# A nanobody interface with an acyl carrier protein from Enterobacterales

The starting design was a 119-residue nanobody (VHH), modelled against helical and loop residues of an acyl carrier protein from Enterobacterales. All structures and binding outcomes described here were computed, and none was measured in an assay.

Target sequence: MYLSSLAHRVMLIAAEHNVQAGQVLPERAFDLFLTEEGAGDALMELYLDGLLEEVPHEVDILTKKGFEYIQRHCAVLEV

Starting nanobody sequence: QVQLQESGGGLVQPGGSLRLSCAASGFPIDDYMTSWVRQAPGEGREWVSTIRSGNGRTYYADSVKGRFTIARDNVKNTLYLLMDSLKSDDTAVYYCARPRGRDDGGFYWGQGTQVTVSS

Predicted starting complex, target first:
Amino acid sequence: MYLSSLAHRVMLIAAEHNVQAGQVLPERAFDLFLTEEGAGDALMELYLDGLLEEVPHEVDILTKKGFEYIQRHCAVLEV
Amino acid sequence: QVQLQESGGGLVQPGGSLRLSCAASGFPIDDYMTSWVRQAPGEGREWVSTIRSGNGRTYYADSVKGRFTIARDNVKNTLYLLMDSLKSDDTAVYYCARPRGRDDGGFYWGQGTQVTVSS
Repeated sequence: MYLSSLAHRVMLIAAEHNVQAGQVLPERAFDLFLTEEGAGDALMELYLDGLLEEVPHEVDILTKKGFEYIQRHCAVLEV
Repeated sequence: QVQLQESGGGLVQPGGSLRLSCAASGFPIDDYMTSWVRQAPGEGREWVSTIRSGNGRTYYADSVKGRFTIARDNVKNTLYLLMDSLKSDDTAVYYCARPRGRDDGGFYWGQGTQVTVSS
């Protein structure tokens, strides 16, 4: 799966905060991201591709597909 | 049954104003984020603005900041786009959109309303 650079950065934020499938993205970091140029297009891309979802009163839930993306493309190198 | 229906488009001169409406049915308008997306002839869809379900924070594309305002009315179950200082570059079909929900990916879309800015 291919994402735009900005959408990929969102997934990196999720990975850095150890977000698991079914958990919401960290509100503060994601809200700050959403003020950046092009963030809305990235948000739409993530929801359109099924990496994020929402239910009433709970936004930016990492899906199983989103978690798989993180595992394949956002692995943290062991030092 | 989730449905979105846009209205309020029309022909306006540069510098003019319009208010678009998106009547939502099948869900409370404040339960999901809702967005305005536009498409000019021969071009792809361009995101315009989003209002979030939870905190109700609003976000705008740089091309419309300071000129457009997204809002919602929970009593009327309607999303709005207030457009000021319209330019010819704003000519497009305007769609409202809502995420489809759990395990689905993608969006519900309205049918669109045409905005034409021409002198």

Residues were numbered sequentially along each chain, not by an antibody scheme. On the helical side of the site, binder Trp47 lay against target Gly40, Asp41 and Met44, while binder Phe107 covered target Met44, Tyr47 and Leu48. All three complementarity-determining regions (CDRs) met an acidic target loop running from Glu53 to Asp60, where binder Arg52 formed a salt bridge with Asp60.

Each candidate carried one or two swaps in the binder and was compared with the reference, the best design up to that point. Swaps were carried forward only where stated.

## CDR1 and CDR2 along the acidic loop

The Asp31Thr candidate showed essentially unchanged predicted binding to the target. Both side chains at this CDR1 position rested against target Pro56, suggesting that the contact did not require a carboxylate.

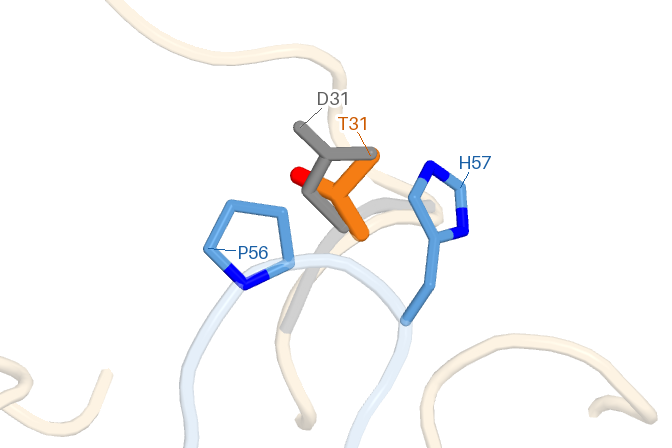
Asp31Thr beside target Pro56 and His57, with the old side chain in gray, the new one in orange and target residues in blue. These views use one predicted model apiece and draw its polar contacts as dashes; the discussion ignores those that don't recur across predictions.

With Arg52Lys, recognition of the target was predicted to deteriorate. The CDR2 arginine had paired with target Asp60, whereas the lysine could not be placed reliably. Because lysine kept the positive charge, the reach or hydrogen-bonding geometry of the guanidinium group may have mattered.

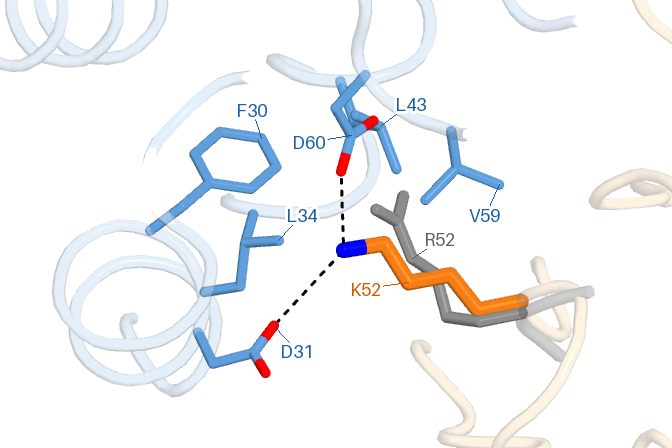
Arg52Lys among target Phe30, Asp31, Leu34, Leu43, Val59 and Asp60.

For Tyr32Glu, computed binding was far weaker than that of the reference. The CDR1 tyrosine had lain against target Glu54 and Pro56, and no dependable arrangement emerged for its replacement. Exchanging an aromatic surface for a negative charge beside Glu54 plausibly cost packing and added repulsion.

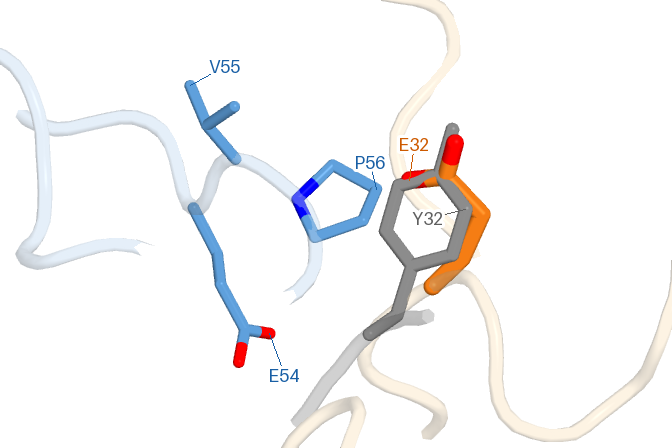
Tyr32Glu next to target Glu54, Val55 and Pro56.

When Asp31Leu/Gly54Asn was applied, modelled binding strengthened, and this candidate became the reference. Binder Leu31 preserved the contact with target Pro56. In CDR2, Asn54 reached target Val59, where glycine had made no consistent contact. That added surface offered a possible explanation, although neither swap was tested alone.

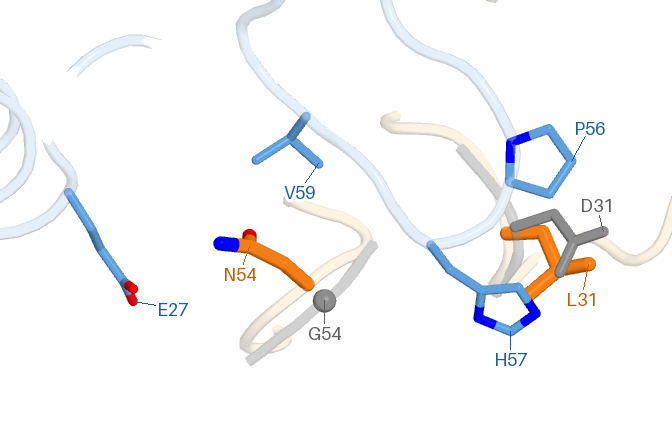
Asp31Leu/Gly54Asn with target Glu27, Pro56, His57 and Val59.

The Arg52Ile/Arg102Lys candidate showed sharply reduced predicted binding. In the reference, binder Arg52 bridged to target Asp60, and Arg102 of CDR3 lay along target Glu53 and Val55. Neither replacement was positioned with certainty. Isoleucine could not supply a salt bridge, but its share of the loss could not be separated from that of the lysine.

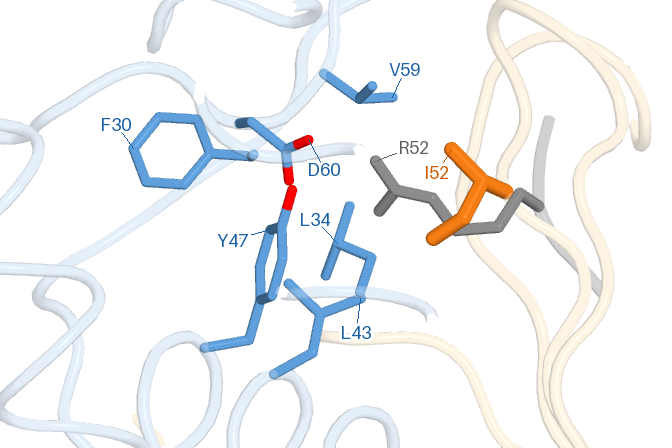
Arg52Ile among target Phe30, Leu34, Leu43, Tyr47, Val59 and Asp60.

With Met33Ser, recognition was predicted to improve, and the swap was carried forward. The CDR1 methionine had touched target Leu43 and Tyr47 and made a backbone hydrogen bond to target Glu54. Serine gave up the nonpolar contacts, kept that bond and added a side-chain hydrogen bond to Glu54. Nearby, binder Leu31 gained packing and a main-chain hydrogen bond with target His57. Binder Val37 replaced Ser35 against target Met44, and binder Gly106 lost its bond to target Leu48. A small hydroxyl side chain apparently let CDR1 settle more favorably on the loop.

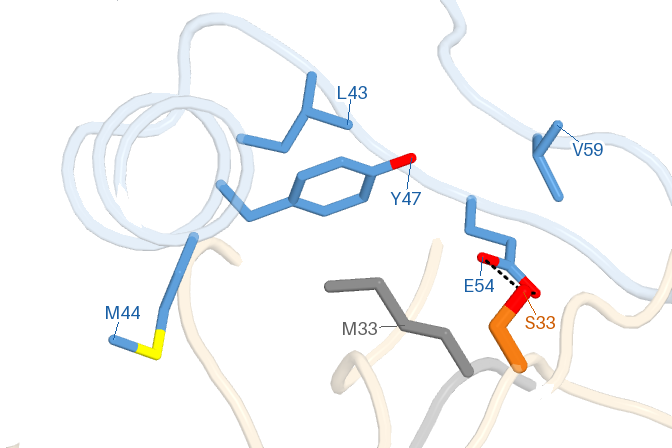
Met33Ser with target Leu43, Met44, Tyr47, Glu54 and Val59.

For Ser33Asn, computed binding fell far below that of the reference. Asparagine retained the backbone bond to target Glu54 and touched target Val59, but lacked the additional bond that serine had made. Binder Ser53 also lost its hydrogen bonds to target Glu54 and His57, and binder Arg52 left Val59. Polarity alone thus seemed insufficient, and the larger amide may have disturbed neighboring CDR2.

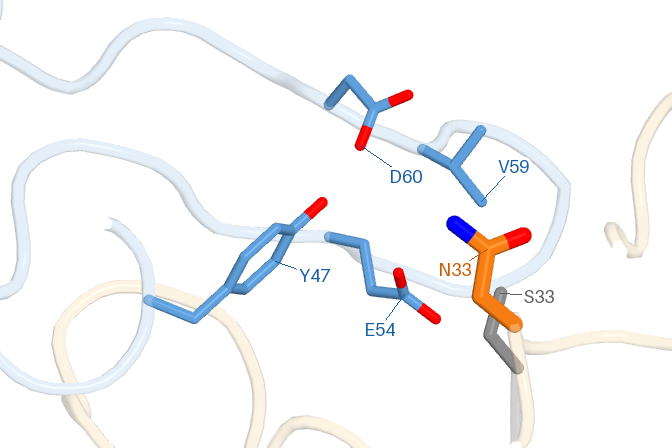
Ser33Asn with target Tyr47, Glu54, Val59 and Asp60.

## CDR3 and the flank of CDR2

When Arg57Val/Gly106Ala was applied, modelled binding weakened greatly. Binder Arg57 had formed a salt bridge with target Asp31, and binder Gly106 a main-chain hydrogen bond with target Tyr47. The placement of both new residues was uncertain. Loss of the charge, a methyl group in a backbone suited to glycine, or both could have been responsible.

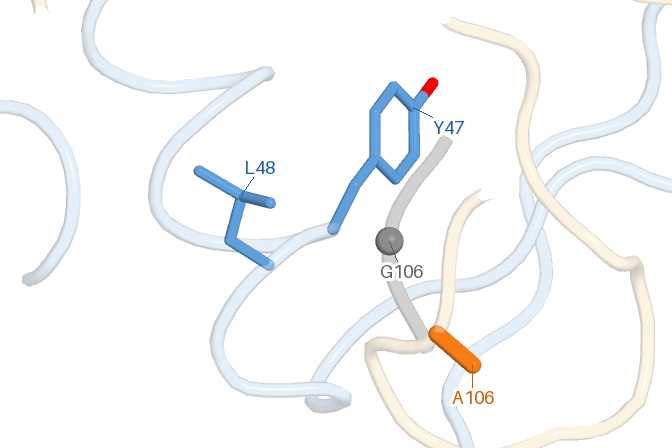
Gly106Ala beside target Tyr47 and Leu48.

The Gly101Thr candidate showed reduced predicted binding. Either residue at this CDR3 position only grazed target Glu53 and Glu54. However, binder Arg102 lost contact with target Val55, and binder Asp103 lost its backbone hydrogen bond to Glu53. The effect was probably indirect, with the branched threonine restricting a loop shape that glycine allowed.

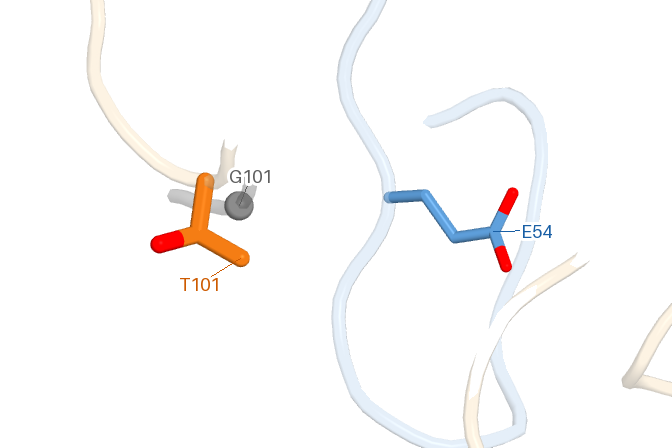
Gly101Thr near target Glu54.

With Tyr59Trp, recognition was expected to deteriorate. The CDR2 tyrosine had rested on target Leu34. Tryptophan extended across target Leu34, Glu37, Ala39, Gly40 and Leu43 and hydrogen-bonded to the backbone of Leu34 and Glu36, and the nanobody shifted. New contacts joined binder Ser35, Thr50 and Arg52 to target Met44, Gly40 and Tyr47, respectively. Meanwhile, binder Trp47 and Ser53 lost backbone hydrogen bonds to target Asp41 and His57, and Arg52 left target Val59. The larger local footprint seemingly did not repay the displacement.

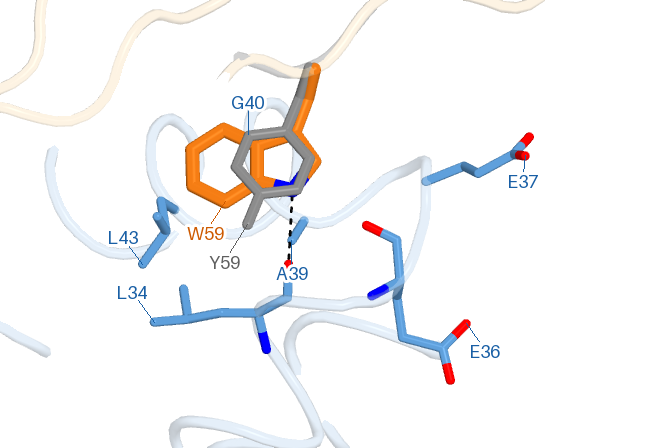
Tyr59Trp with target Leu34, Glu36, Glu37, Ala39, Gly40 and Leu43, the earlier binder superimposed on the new pose.

For Arg102Phe, computed binding was weaker than that of the reference. In that reference, the arginine lay along target Glu53 and Val55 and also formed a salt bridge with Glu53. Phenylalanine only skimmed the loop, and binder Ser53 lost its backbone bond to target His57. A new salt bridge between binder Arg57 and target Glu27 did not appear to compensate, consistent with a preference for a long cationic side chain beside Glu53.

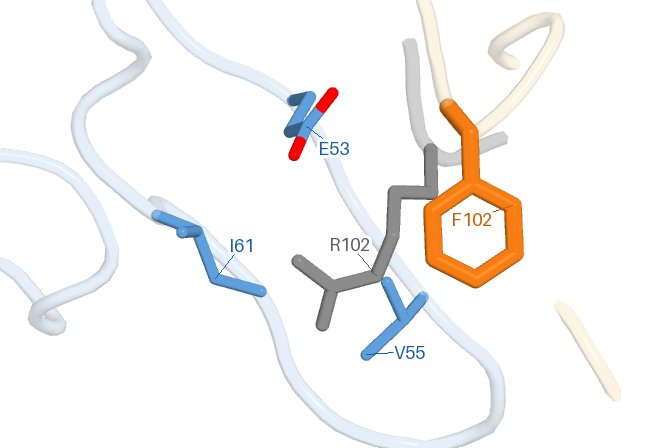
Arg102Phe with target Glu53, Val55 and Ile61.

## Contacts around target Tyr47, Glu54 and His57

When Ser33Met/Asn55Gly was applied, modelled binding weakened markedly. Methionine regained contact with target Tyr47 but lacked the side-chain hydrogen bond to target Glu54, while glycine removed the CDR2 hydrogen bond to target Glu27. Binder Leu31 and Val37 disengaged from target His57 and Met44, respectively, although binder Arg52 reached target Leu43. These changes agreed with the earlier preference for serine, but the loss of Asn55 may also have contributed.

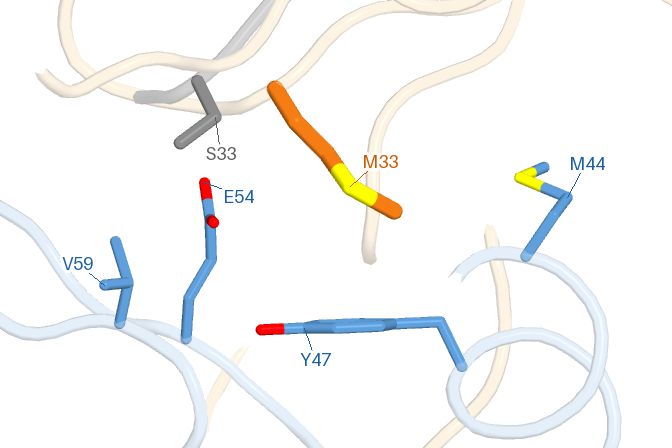
Ser33Met with target Met44, Tyr47, Glu54 and Val59.

The Leu31Asp/Phe107Tyr candidate showed improved predicted binding and became the reference. The restored binder Asp31 kept the contact with target Pro56 and the main-chain bond with target His57, and added a further hydrogen bond to His57. Binder Tyr107 covered target Met44, Tyr47 and Leu48 as phenylalanine had, while binder Ser53 lost its bonds to target Glu54 and His57. The new polar contact may have helped, but the gain could not be assigned to either swap.

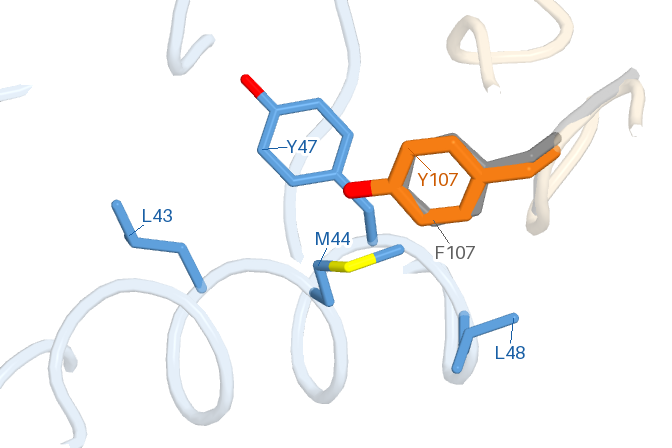
Phe107Tyr against target Leu43, Met44, Tyr47 and Leu48.

With Ser33Asp/Arg102His, recognition was predicted to deteriorate severely. The swaps replaced the serine bonded to target Glu54 and the arginine paired with target Glu53, and neither new residue could be located reliably. An added carboxylate and a shorter, mostly neutral histidine were both plausible mismatches for this acidic surface.

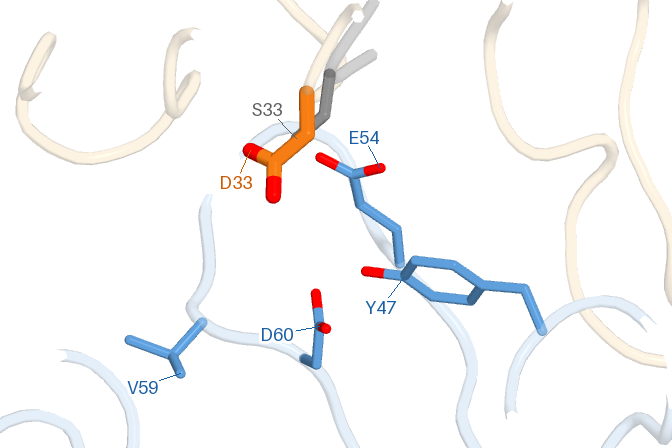
Ser33Asp with target Tyr47, Glu54, Val59 and Asp60.

For Asp30Gly/Asp103Glu, computed binding was about on par with that of the reference, which was retained. Binder position 30 only brushed target His57 before and after. Binder Asp103 had made a backbone hydrogen bond to target Glu53 while holding a like charge near it, whereas Glu103 made no persistent contact. Binder Ser53 regained its bond to target Glu54. These gains and losses may have roughly cancelled.

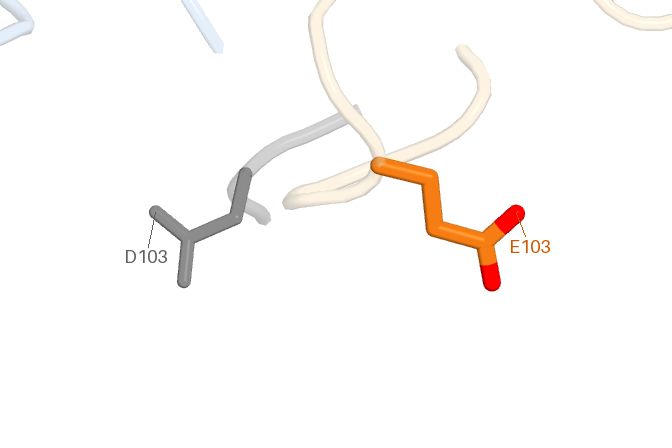
Asp103Glu with the earlier binder superimposed on the new pose and no target residue near enough to be drawn.

When Asn54Gly/Tyr107Phe was applied, modelled binding weakened greatly. Binder position 54 lost its contact with target Val59 and only grazed target His57. Phenylalanine covered the same helical patch as tyrosine, and binder Arg57 gained a salt bridge to target Glu27. At least one of the replaced residues evidently mattered, but the contacts did not account for the size of the loss.

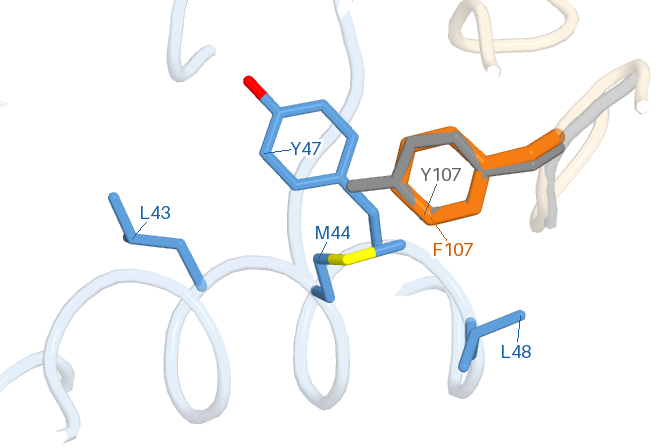
Tyr107Phe against target Leu43, Met44, Tyr47 and Leu48.

The Ser53Arg candidate showed greatly reduced predicted binding. The CDR2 serine had sat lightly against target Glu54, His57, Glu58 and Val59. Arginine pressed on His57, and binder Asp31 lost its hydrogen bonding to that residue. Even beside an acidic loop, the added bulk appeared to outweigh any benefit of positive charge.

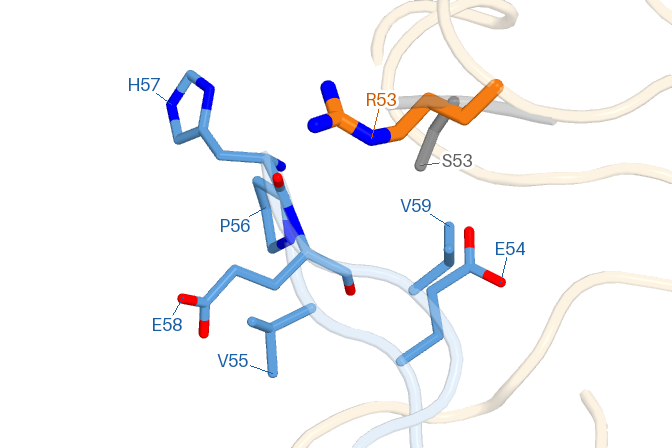
Ser53Arg beside the target loop from Glu54 to Val59.

## The complete interface

The best design overall was the Leu31Asp/Phe107Tyr candidate, which differed from the start by Met33Ser/Gly54Asn/Phe107Tyr. Its predicted binding was far better than that of the starting design, and its interface was modelled with confidence.

Final nanobody sequence: QVQLQESGGGLVQPGGSLRLSCAASGFPIDDYSTSWVRQAPGEGREWVSTIRSNNGRTYYADSVKGRFTIARDNVKNTLYLLMDSLKSDDTAVYYCARPRGRDDGGYYWGQGTQVTVSS

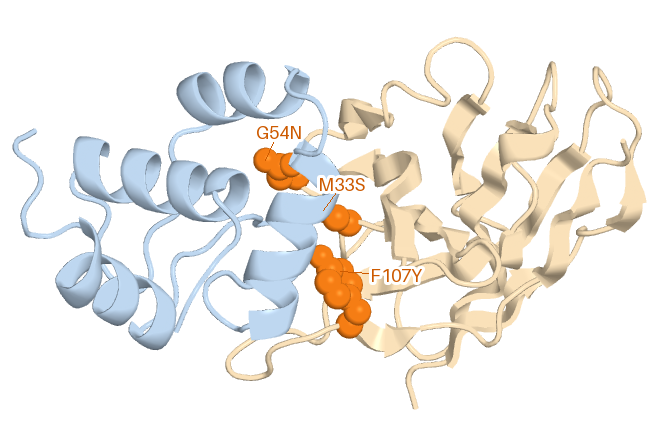
The final complex, with the target in pale blue, the binder in pale orange and side chains that differ from the start as orange spheres.

Along the target's acidic loop, the predictions favored a small hydroxyl side chain at binder position 33, bonded to Glu54, and an aromatic ring at binder position 32. They favored arginines at binder positions 52 and 102, facing target Asp60 and Glu53. On the helical side, binder Val37, Trp47, Tyr107 and Trp109 supplied nonpolar and aromatic cover around target Met44. Binder Asn54 and Tyr107 were supported as a pair, and the evidence for binder Asp31, Asn55, Arg57 and Gly106 likewise came only from combined swaps.

The predictions disfavored added negative charge near target Glu54, as well as the larger side chains tried at binder positions 33, 53, 59 and 101. Overall, they favored side chains that complemented the target's acidic residues while leaving room for the hydrogen bonds to its Glu54 and His57.